Nanobody substitutions against a PaaI family thioesterase

The target is a PaaI family thioesterase from Weissella ceti.

Target sequence: MTVSKFFHLNAEILTAELVTVTLPITAQTKQPYGVVHGGINALIAEEAASLGANEALKAADRTDVVAVGVDIQTHHLAAVSQGVLEGRATPIHIGGRIQTWKVSIREMITDTPTAFSTVTLTTMPLPK

Starting nanobody, numbered sequentially rather than by an antibody scheme: EVQLVESGGGLVQAGGSLRLSCVASGITEERKLQAWYRQPPGNERDWVATIYYEYKFYADSVKGRFTVSRDNAKNTLYLQMNSLEPEDTATYYCWDRDNKIWGQGTLVTVSS

Here is the predicted structure of the unmutated complex.
């Protein structure tokens, strides 16, 4: 069972210029007080940015490598207790070795911003 | 070309039940997230219920009384409303996020 399957992460838009990822809020995503664990925001940001970075690598014909996270900074905003989280990732800078992406995360039913992240990624040779 | 049509609204006594339907046609995007909203007379449109894949979410005011469901083969979204109260009086709208379209609404009036 992968993280994506366990949390039902779904990529709805997947391009080198824009990635959207959704995650339904369930008991498994919550802390004991019934709000979403802040780490779920970071998980969404990492997933959306990694998918976008890999799309950028494919567009540059770099099929021998994969994007891997180097750094993630997540600013938590509003707390939410139900609904669907959506991360929207767009590139800040796409270099040959280093990419930086921004990710805005919101709860889709109430249109509530829950986090903003920056993600820095590098390339690694594709594991077999 | 995408169109949503609600039906099933009407006048009902408090404590009664209604089932709303929302039939979609001209769908061009996979239907993942659909919702019901309602607009009470003279008020803003309020969220009621959302279905996302198999996950269902409800406003606190309707939990335990309302159930959202769908039949993908018929492109139909449902709202089963039980134990209706006068405060549930509103025009009910369906929303399809993936196709970005609202229905025209169906009026529900709950009399005391």
């Amino acid at each position: 069972m992968t993280v994506s399957k366990f949390f039902h992460l779904n990529a709805e838009i997947l391009t080198a210029e824009l990635v959207t990822v959704t995650l339904p809020i369930t008991a498994q995503t919550k802390q004991p007080y019934g709000v979403v664990h802040g780490g779920i925001n970071a998980l969404i940001a990492e997933e959306a940015a990694s998918l976008g970075a890999n799309e950028a690598l494919k567009a540059a014909d770099r099929t021998d490598v994969v994007a891997v996270g180097v750094d993630i900074q997540t600013h938590h905003l509003a707390a939410v207790s139900q609904g669907v989280l959506e991360g929207r990732a767009t590139p800040i800078h796409i270099g040959g070795r280093i990419q930086t992406w921004k990710v805005s995360i919101r709860e889709m039913i109430t249109d509530t911003p829950t986090a903003f992240s920056t993600v820095t990624l590098t390339t690694m040779p594709l594991p077999k | 070309e995408v169109q949503l049509v609600e039906s099933g609204g009407g006048l009902v006594q408090a404590g009664g039940s209604l089932r709303l339907s929302c039939v979609a046609s001209g769908i061009t995007e996979e239907r993942k997230l659909q919702a019901w909203y309602r607009q009470p007379p003279g008020n803003e449109r309020d969220w009621v219920a959302t279905i996302y894949y198999e996950y269902k979410f409800y406003a606190d005011s309707v939990k335990g009384r309302f159930t959202v469901s769908r039949d993908n083969a018929k492109n139909t979204l449902y709202l089963q409303m039980n134990s209706l109260e006068p405060e549930d009086t509103a025009t009910y709208y369906c929303w399809d996020r993936d196709n970005k379209i609202w229905g025209q609404g169906t009026l529900v009036t709950v009399s005391s």

All structures and binding effects described here are computed predictions, not laboratory measurements.

The first design makes Y52T in CDR2 of the starting nanobody, the initial parent, and the predicted effect is strongly negative. Binder Tyr52 hydrogen-bonds to target Thr22 and rests against Pro24 and Val84. With threonine the nanobody cannot be placed reliably, probably because so short a side chain cannot cover this patch.

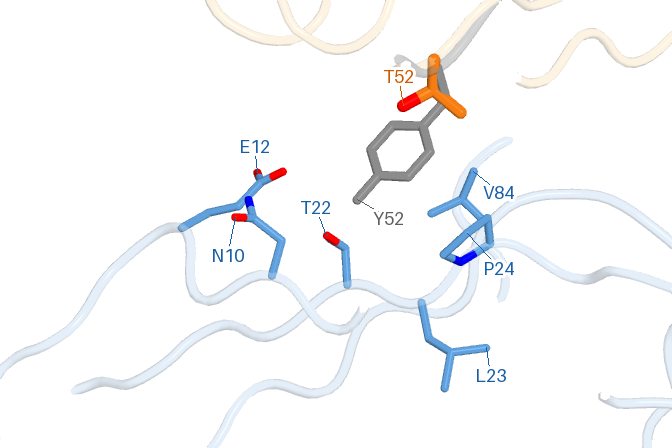
Y52T overlaid on the parent's pose, with the old side chain gray, the new one orange, and target residues including Thr22, Pro24 and Val84 blue. The close-ups each come from a single predicted structure, whose polar contacts are dashed; the discussion ignores those that don't recur across predictions.

Combining T50W with Y55M puts the design far behind in the prediction. In the parent, Thr50 touches target Ile109, and Tyr55 lies across target His8, Pro24 and Thr26. The variant has no dependable pose. Tryptophan may crowd its site, or methionine may replace a flat ring poorly, but the two effects cannot be separated.

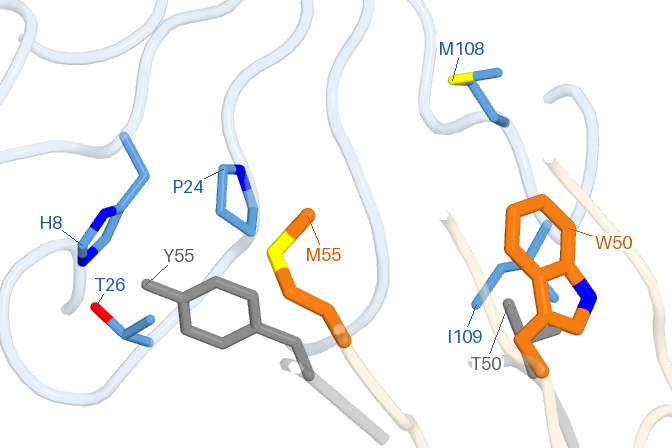
Y55M and T50W with target His8, Pro24, Thr26, Met108 and Ile109.

With L33H and F57H, predicted affinity decreases sharply. Binder Leu33 only grazes target Val84 and Met108, whereas binder Phe57 sits among target Gln82, Gly83, Val84 and Ile109. The new binding mode is uncertain, but polar histidines plausibly suit these largely nonpolar contacts poorly.

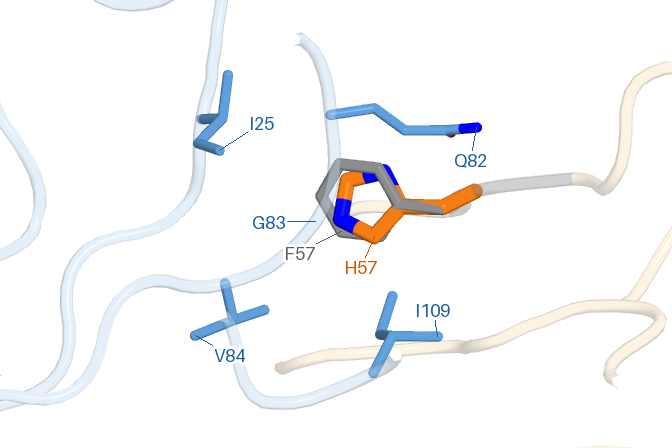
F57H overlaid on the parent's pose, with target Gln82, Gly83, Val84 and Ile109.

A design carrying T50W, Y53S, Y58Q and D98I comes out far behind in the prediction. Besides the Thr50 contact, the parent has Tyr53 against target His8 and Asn10, a backbone hydrogen bond between Tyr58 and target Gln82, and Asp98 near the like charge of target Glu12. No reliable pose emerges, so any benefit from removing that repulsion is hidden.

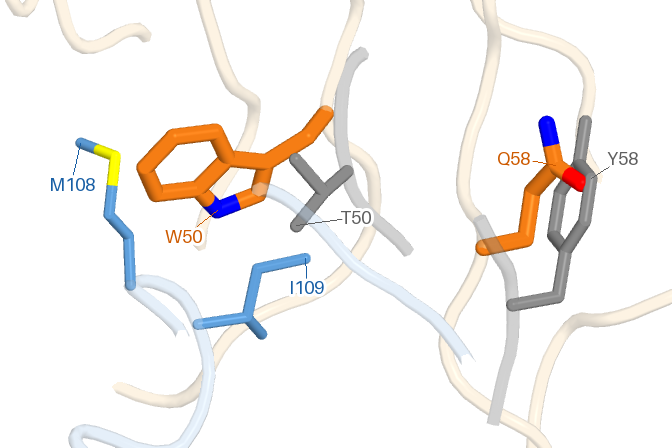
T50W and Y58Q with target Met108 and Ile109.

Y52F has a positive predicted effect. Removing the hydroxyl costs the hydrogen bond to target Thr22, but the ring now packs against that residue as well as Pro24 and Val84. A salt bridge between binder Arg97 and target Glu12 also disappears. Taken with Y52T, this suggests that the ring matters more than the hydroxyl. This design becomes the parent.

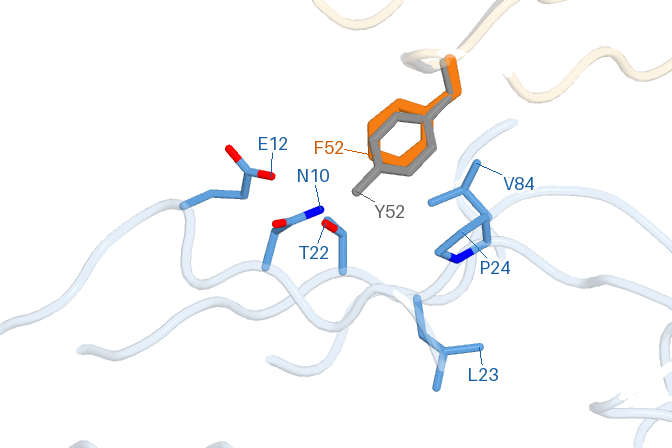
Y52F with target Thr22, Pro24 and Val84.

Predicted affinity decreases with K32R in CDR1. Binder Lys32 forms a salt bridge with target Glu12, while arginine pairs with target Glu86 instead, close to the positive Arg88. The nanobody shifts, making new contacts through Phe52 and Tyr53, but its Trp47 and Thr50 leave target Ile109 and its Phe52 leaves target Pro24. Keeping a charge does not guarantee keeping its partner.

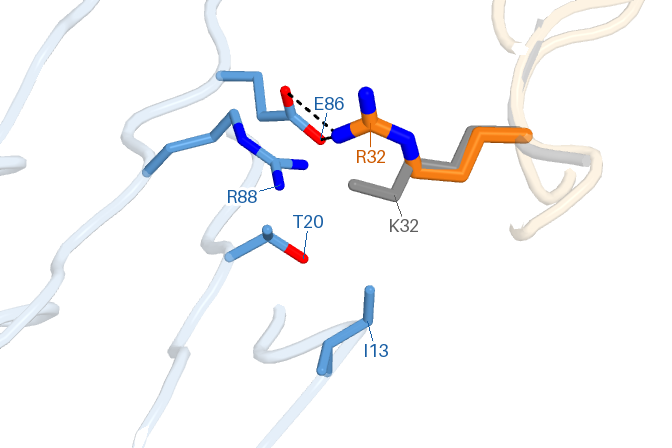
K32R with the parent overlaid on the new pose, beside target Glu86 and Arg88.

For E54I, the predicted effect is large and negative. Binder Glu54 just brushes target His8, isoleucine makes no lasting contact, and the neighboring binder Tyr53 loses its contact with target Asn10. These small changes do not explain the size of the drop.

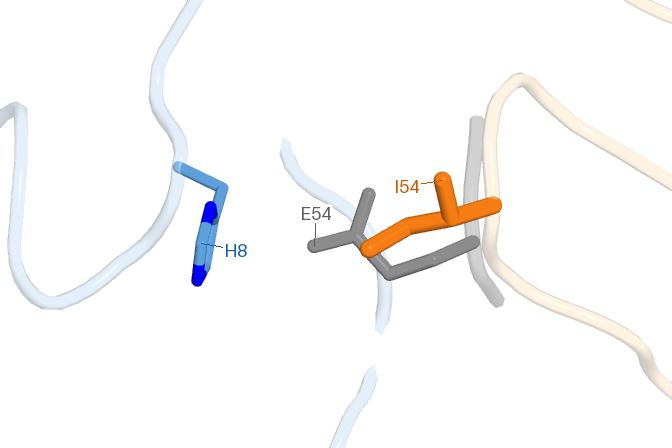
E54I with target His8.

Together, L33Y, F52L, E54N and R97D leave the design far behind in the prediction. The binder moves: Leu52 lies on target Met108 and Ile109, away from the patch Phe52 covered, and Tyr33 hydrogen-bonds to the Ile109 backbone. Binder Asp97 loses arginine's contact with Met108, and Asn54 has no stable partner. Although binder Tyr53 gains contacts, the Lys32 salt bridge goes, as does the hold of Trp47 and Thr50 on Ile109. As with K32R, new contacts apparently fail to repay those lost.

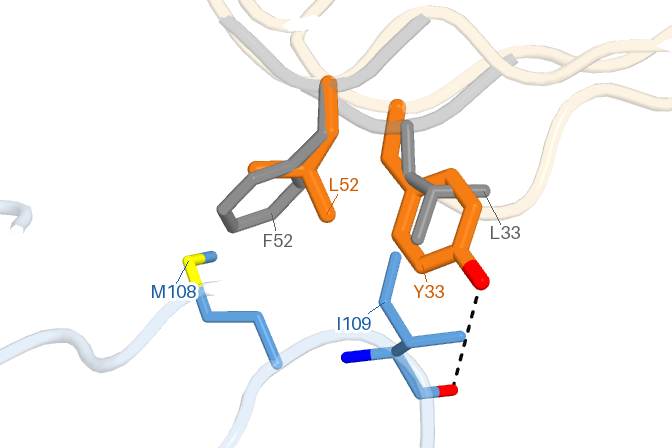
F52L and L33Y with the parent overlaid on the new pose, beside target Met108 and Ile109.

L33F increases predicted affinity. Where the parent's leucine scarcely reaches target Met108, phenylalanine settles against both Met108 and Val84. The larger ring probably fills spare room beside these hydrophobic side chains. The substitution is carried forward.

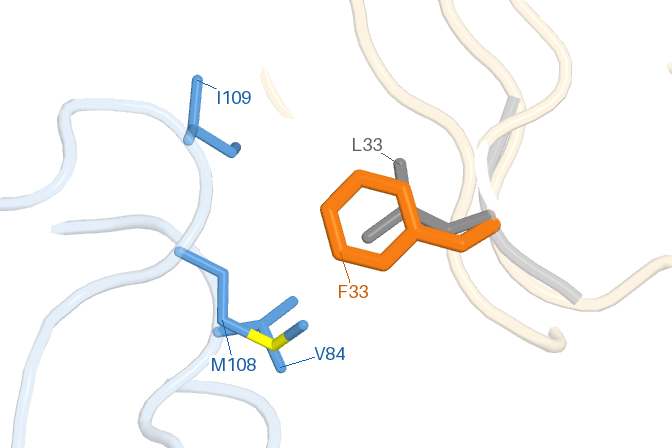
L33F with target Val84, Met108 and Ile109.

Y53R leaves predicted affinity about unchanged. The binder trades tyrosine's packing against target His8 and Asn10 for a salt bridge to Glu12, and its Phe33 gains contact with target Ile109. Gains and losses appear to cancel, and the parent keeps Tyr53.

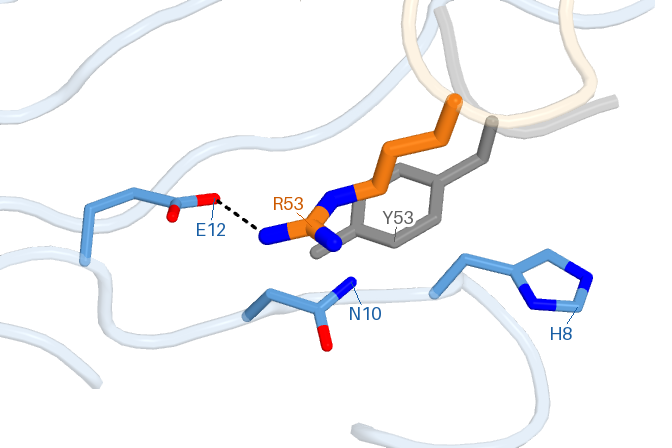
Y53R with target His8, Asn10 and Glu12.

The predicted effect of F57A is strongly negative. Alanine removes the ring that spans target Gln82, Gly83, Val84 and Ile109, and the nanobody no longer finds a convincing placement. As a lone substitution, this points to binder Phe57 as an anchor.

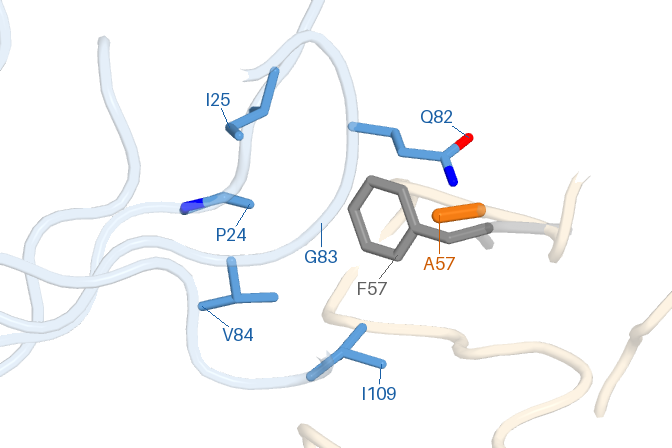
F57A with target Gln82, Gly83, Val84 and Ile109.

Pairing Y55F with R97K brings the design out ahead in the prediction. Binder Phe55 keeps tyrosine's contacts with target His8, Pro24 and Thr26, so the hydroxyl looks dispensable. Binder Lys97 still touches target Met108 and, in this structure, avoids arginine's close approach to target Arg106. Reduced repulsion may help, though neither substitution is tested alone. Both enter the parent.

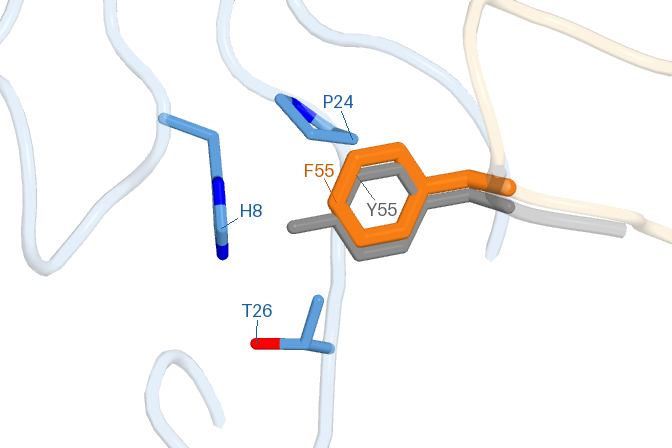
Y55F with target His8, Pro24 and Thr26.

Predicted affinity decreases steeply with F52Y, Y53V, E54H and F55I. Binder Tyr52 regains its hydrogen bond to target Thr22, but Val53 gives up the parent's contact with target Asn10 and hydrogen bond to Glu12. Binder His54 engages nothing consistently, and Ile55 retains only target Pro24. The shorter, branched side chains at 53 and 55 may leave too much surface uncovered.

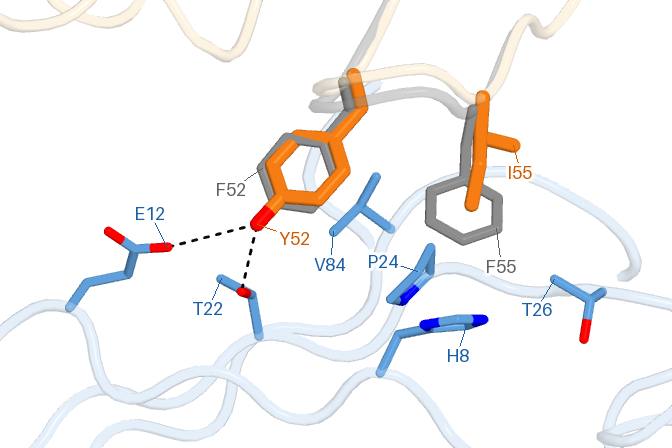
F52Y and F55I with target His8, Thr22, Pro24, Thr26 and Val84.

F55D with F57A falls far behind in the prediction. The rings facing target Pro24 and Ile109 are both removed, and no trustworthy pose remains. Since F57A alone has a large negative effect, this says little about aspartate at binder position 55.

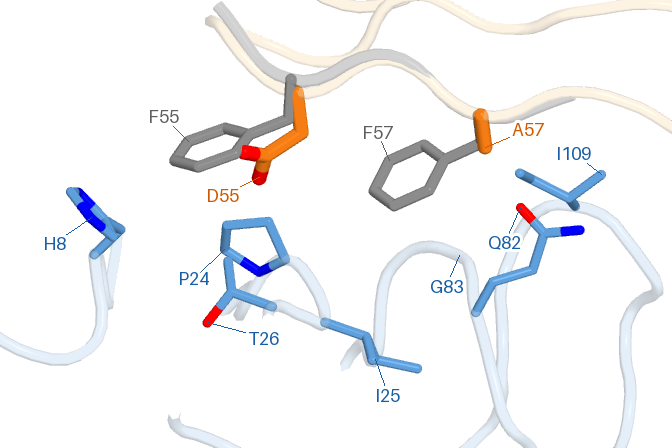
F57A and F55D overlaid on the parent's pose, with target His8, Pro24, Thr26, Gln82 and Ile109.

For N99R in CDR3, the predicted effect is roughly neutral. Neither asparagine nor arginine makes a persistent contact with the target, which probably explains the indifference. The parent keeps Asn99.

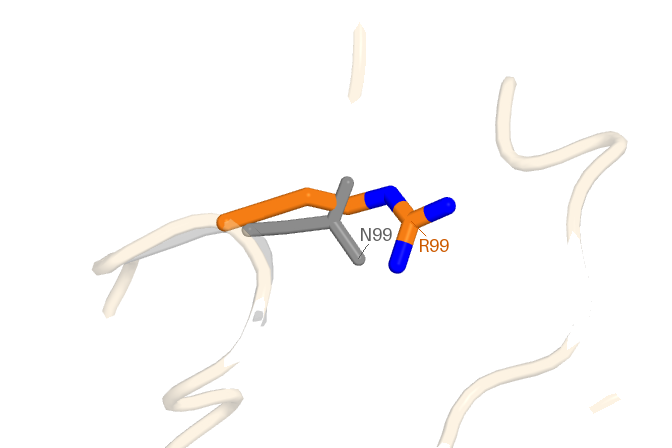
N99R, with no target residue close enough to draw.

A design with E29G, R31Q, Q34L and Y53R comes out ahead in the prediction. Binder Arg53 replaces tyrosine's contact with target Asn10 and hydrogen bond to Glu12 with a salt bridge to Glu12. The three CDR1 positions have no stable target contact before or after. Because Y53R alone was neutral in an earlier parent, the salt bridge cannot simply take the credit, and the contacts leave the gain unexplained. All four substitutions are kept.

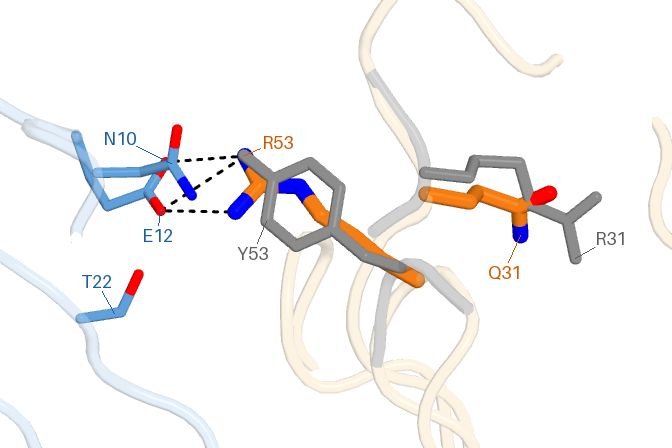
Y53R and R31Q with target Asn10, Glu12 and Thr22.

F33Y and R53Q together have a negative predicted effect. Binder Tyr33 keeps the contact with target Met108 but loses Ile109. Binder Gln53 only skims target Asn10 and cannot form the salt bridge to Glu12, which also loses its packing contact with binder Lys32. Either the added hydroxyl or the missing charge could be responsible.

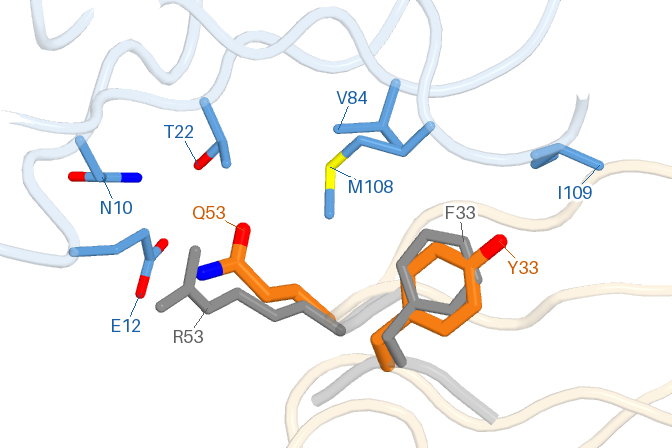
F33Y and R53Q with target Asn10, Glu12, Met108 and Ile109.

The best design overall carries E29G, R31Q, L33F, Q34L, Y52F, Y53R, Y55F and R97K. It comes out far ahead of the starting nanobody in the prediction, with a confidently modelled interface.

Final sequence: EVQLVESGGGLVQAGGSLRLSCVASGITGEQKFLAWYRQPPGNERDWVATIFREFKFYADSVKGRFTVSRDNAKNTLYLQMNSLEPEDTATYYCWDKDNKIWGQGTLVTVSS

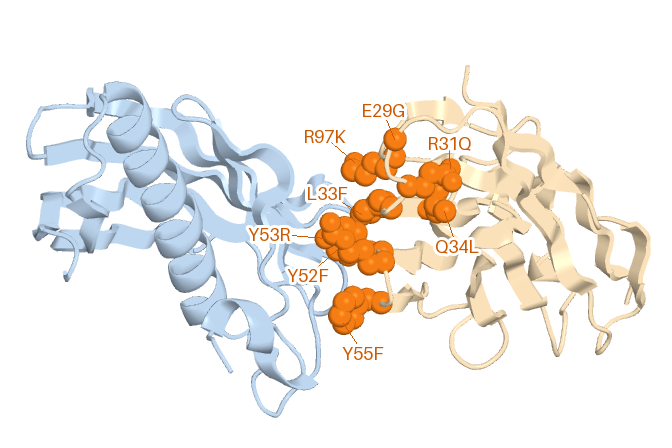
The final complex, with the target pale blue, the binder pale orange and side chains that differ from the start as orange spheres.

Against this target, the predictions favor nonpolar aromatic rings across the interface. Binder Phe57 covers target Gln82, Gly83, Val84 and Ile109; Phe52 meets target Thr22 and Val84; Phe33 meets target Met108 and Ile109; and Phe55 spans target His8, Pro24 and Thr26. Single substitutions support the first three, while the evidence for Phe55 comes only from combinations. Binder Trp47, Thr50 and Tyr58 complete the contacts around target Gln82 and Ile109.

Beside target Glu12, the predictions favor lysine at binder position 32, with either arginine or tyrosine at 53. Binder Glu54 is worth keeping despite its sparse contacts. Two like-charge pairings remain in the final model: binder Glu30 near target Glu12, and binder Lys97 near target Arg106.

The predictions disfavor small side chains at binder positions 52 and 57, and substitutions that shift Trp47 and Thr50 off target Ile109. Tryptophan at binder position 50 and polar rings at 33 also merit caution, though they appear only alongside other substitutions.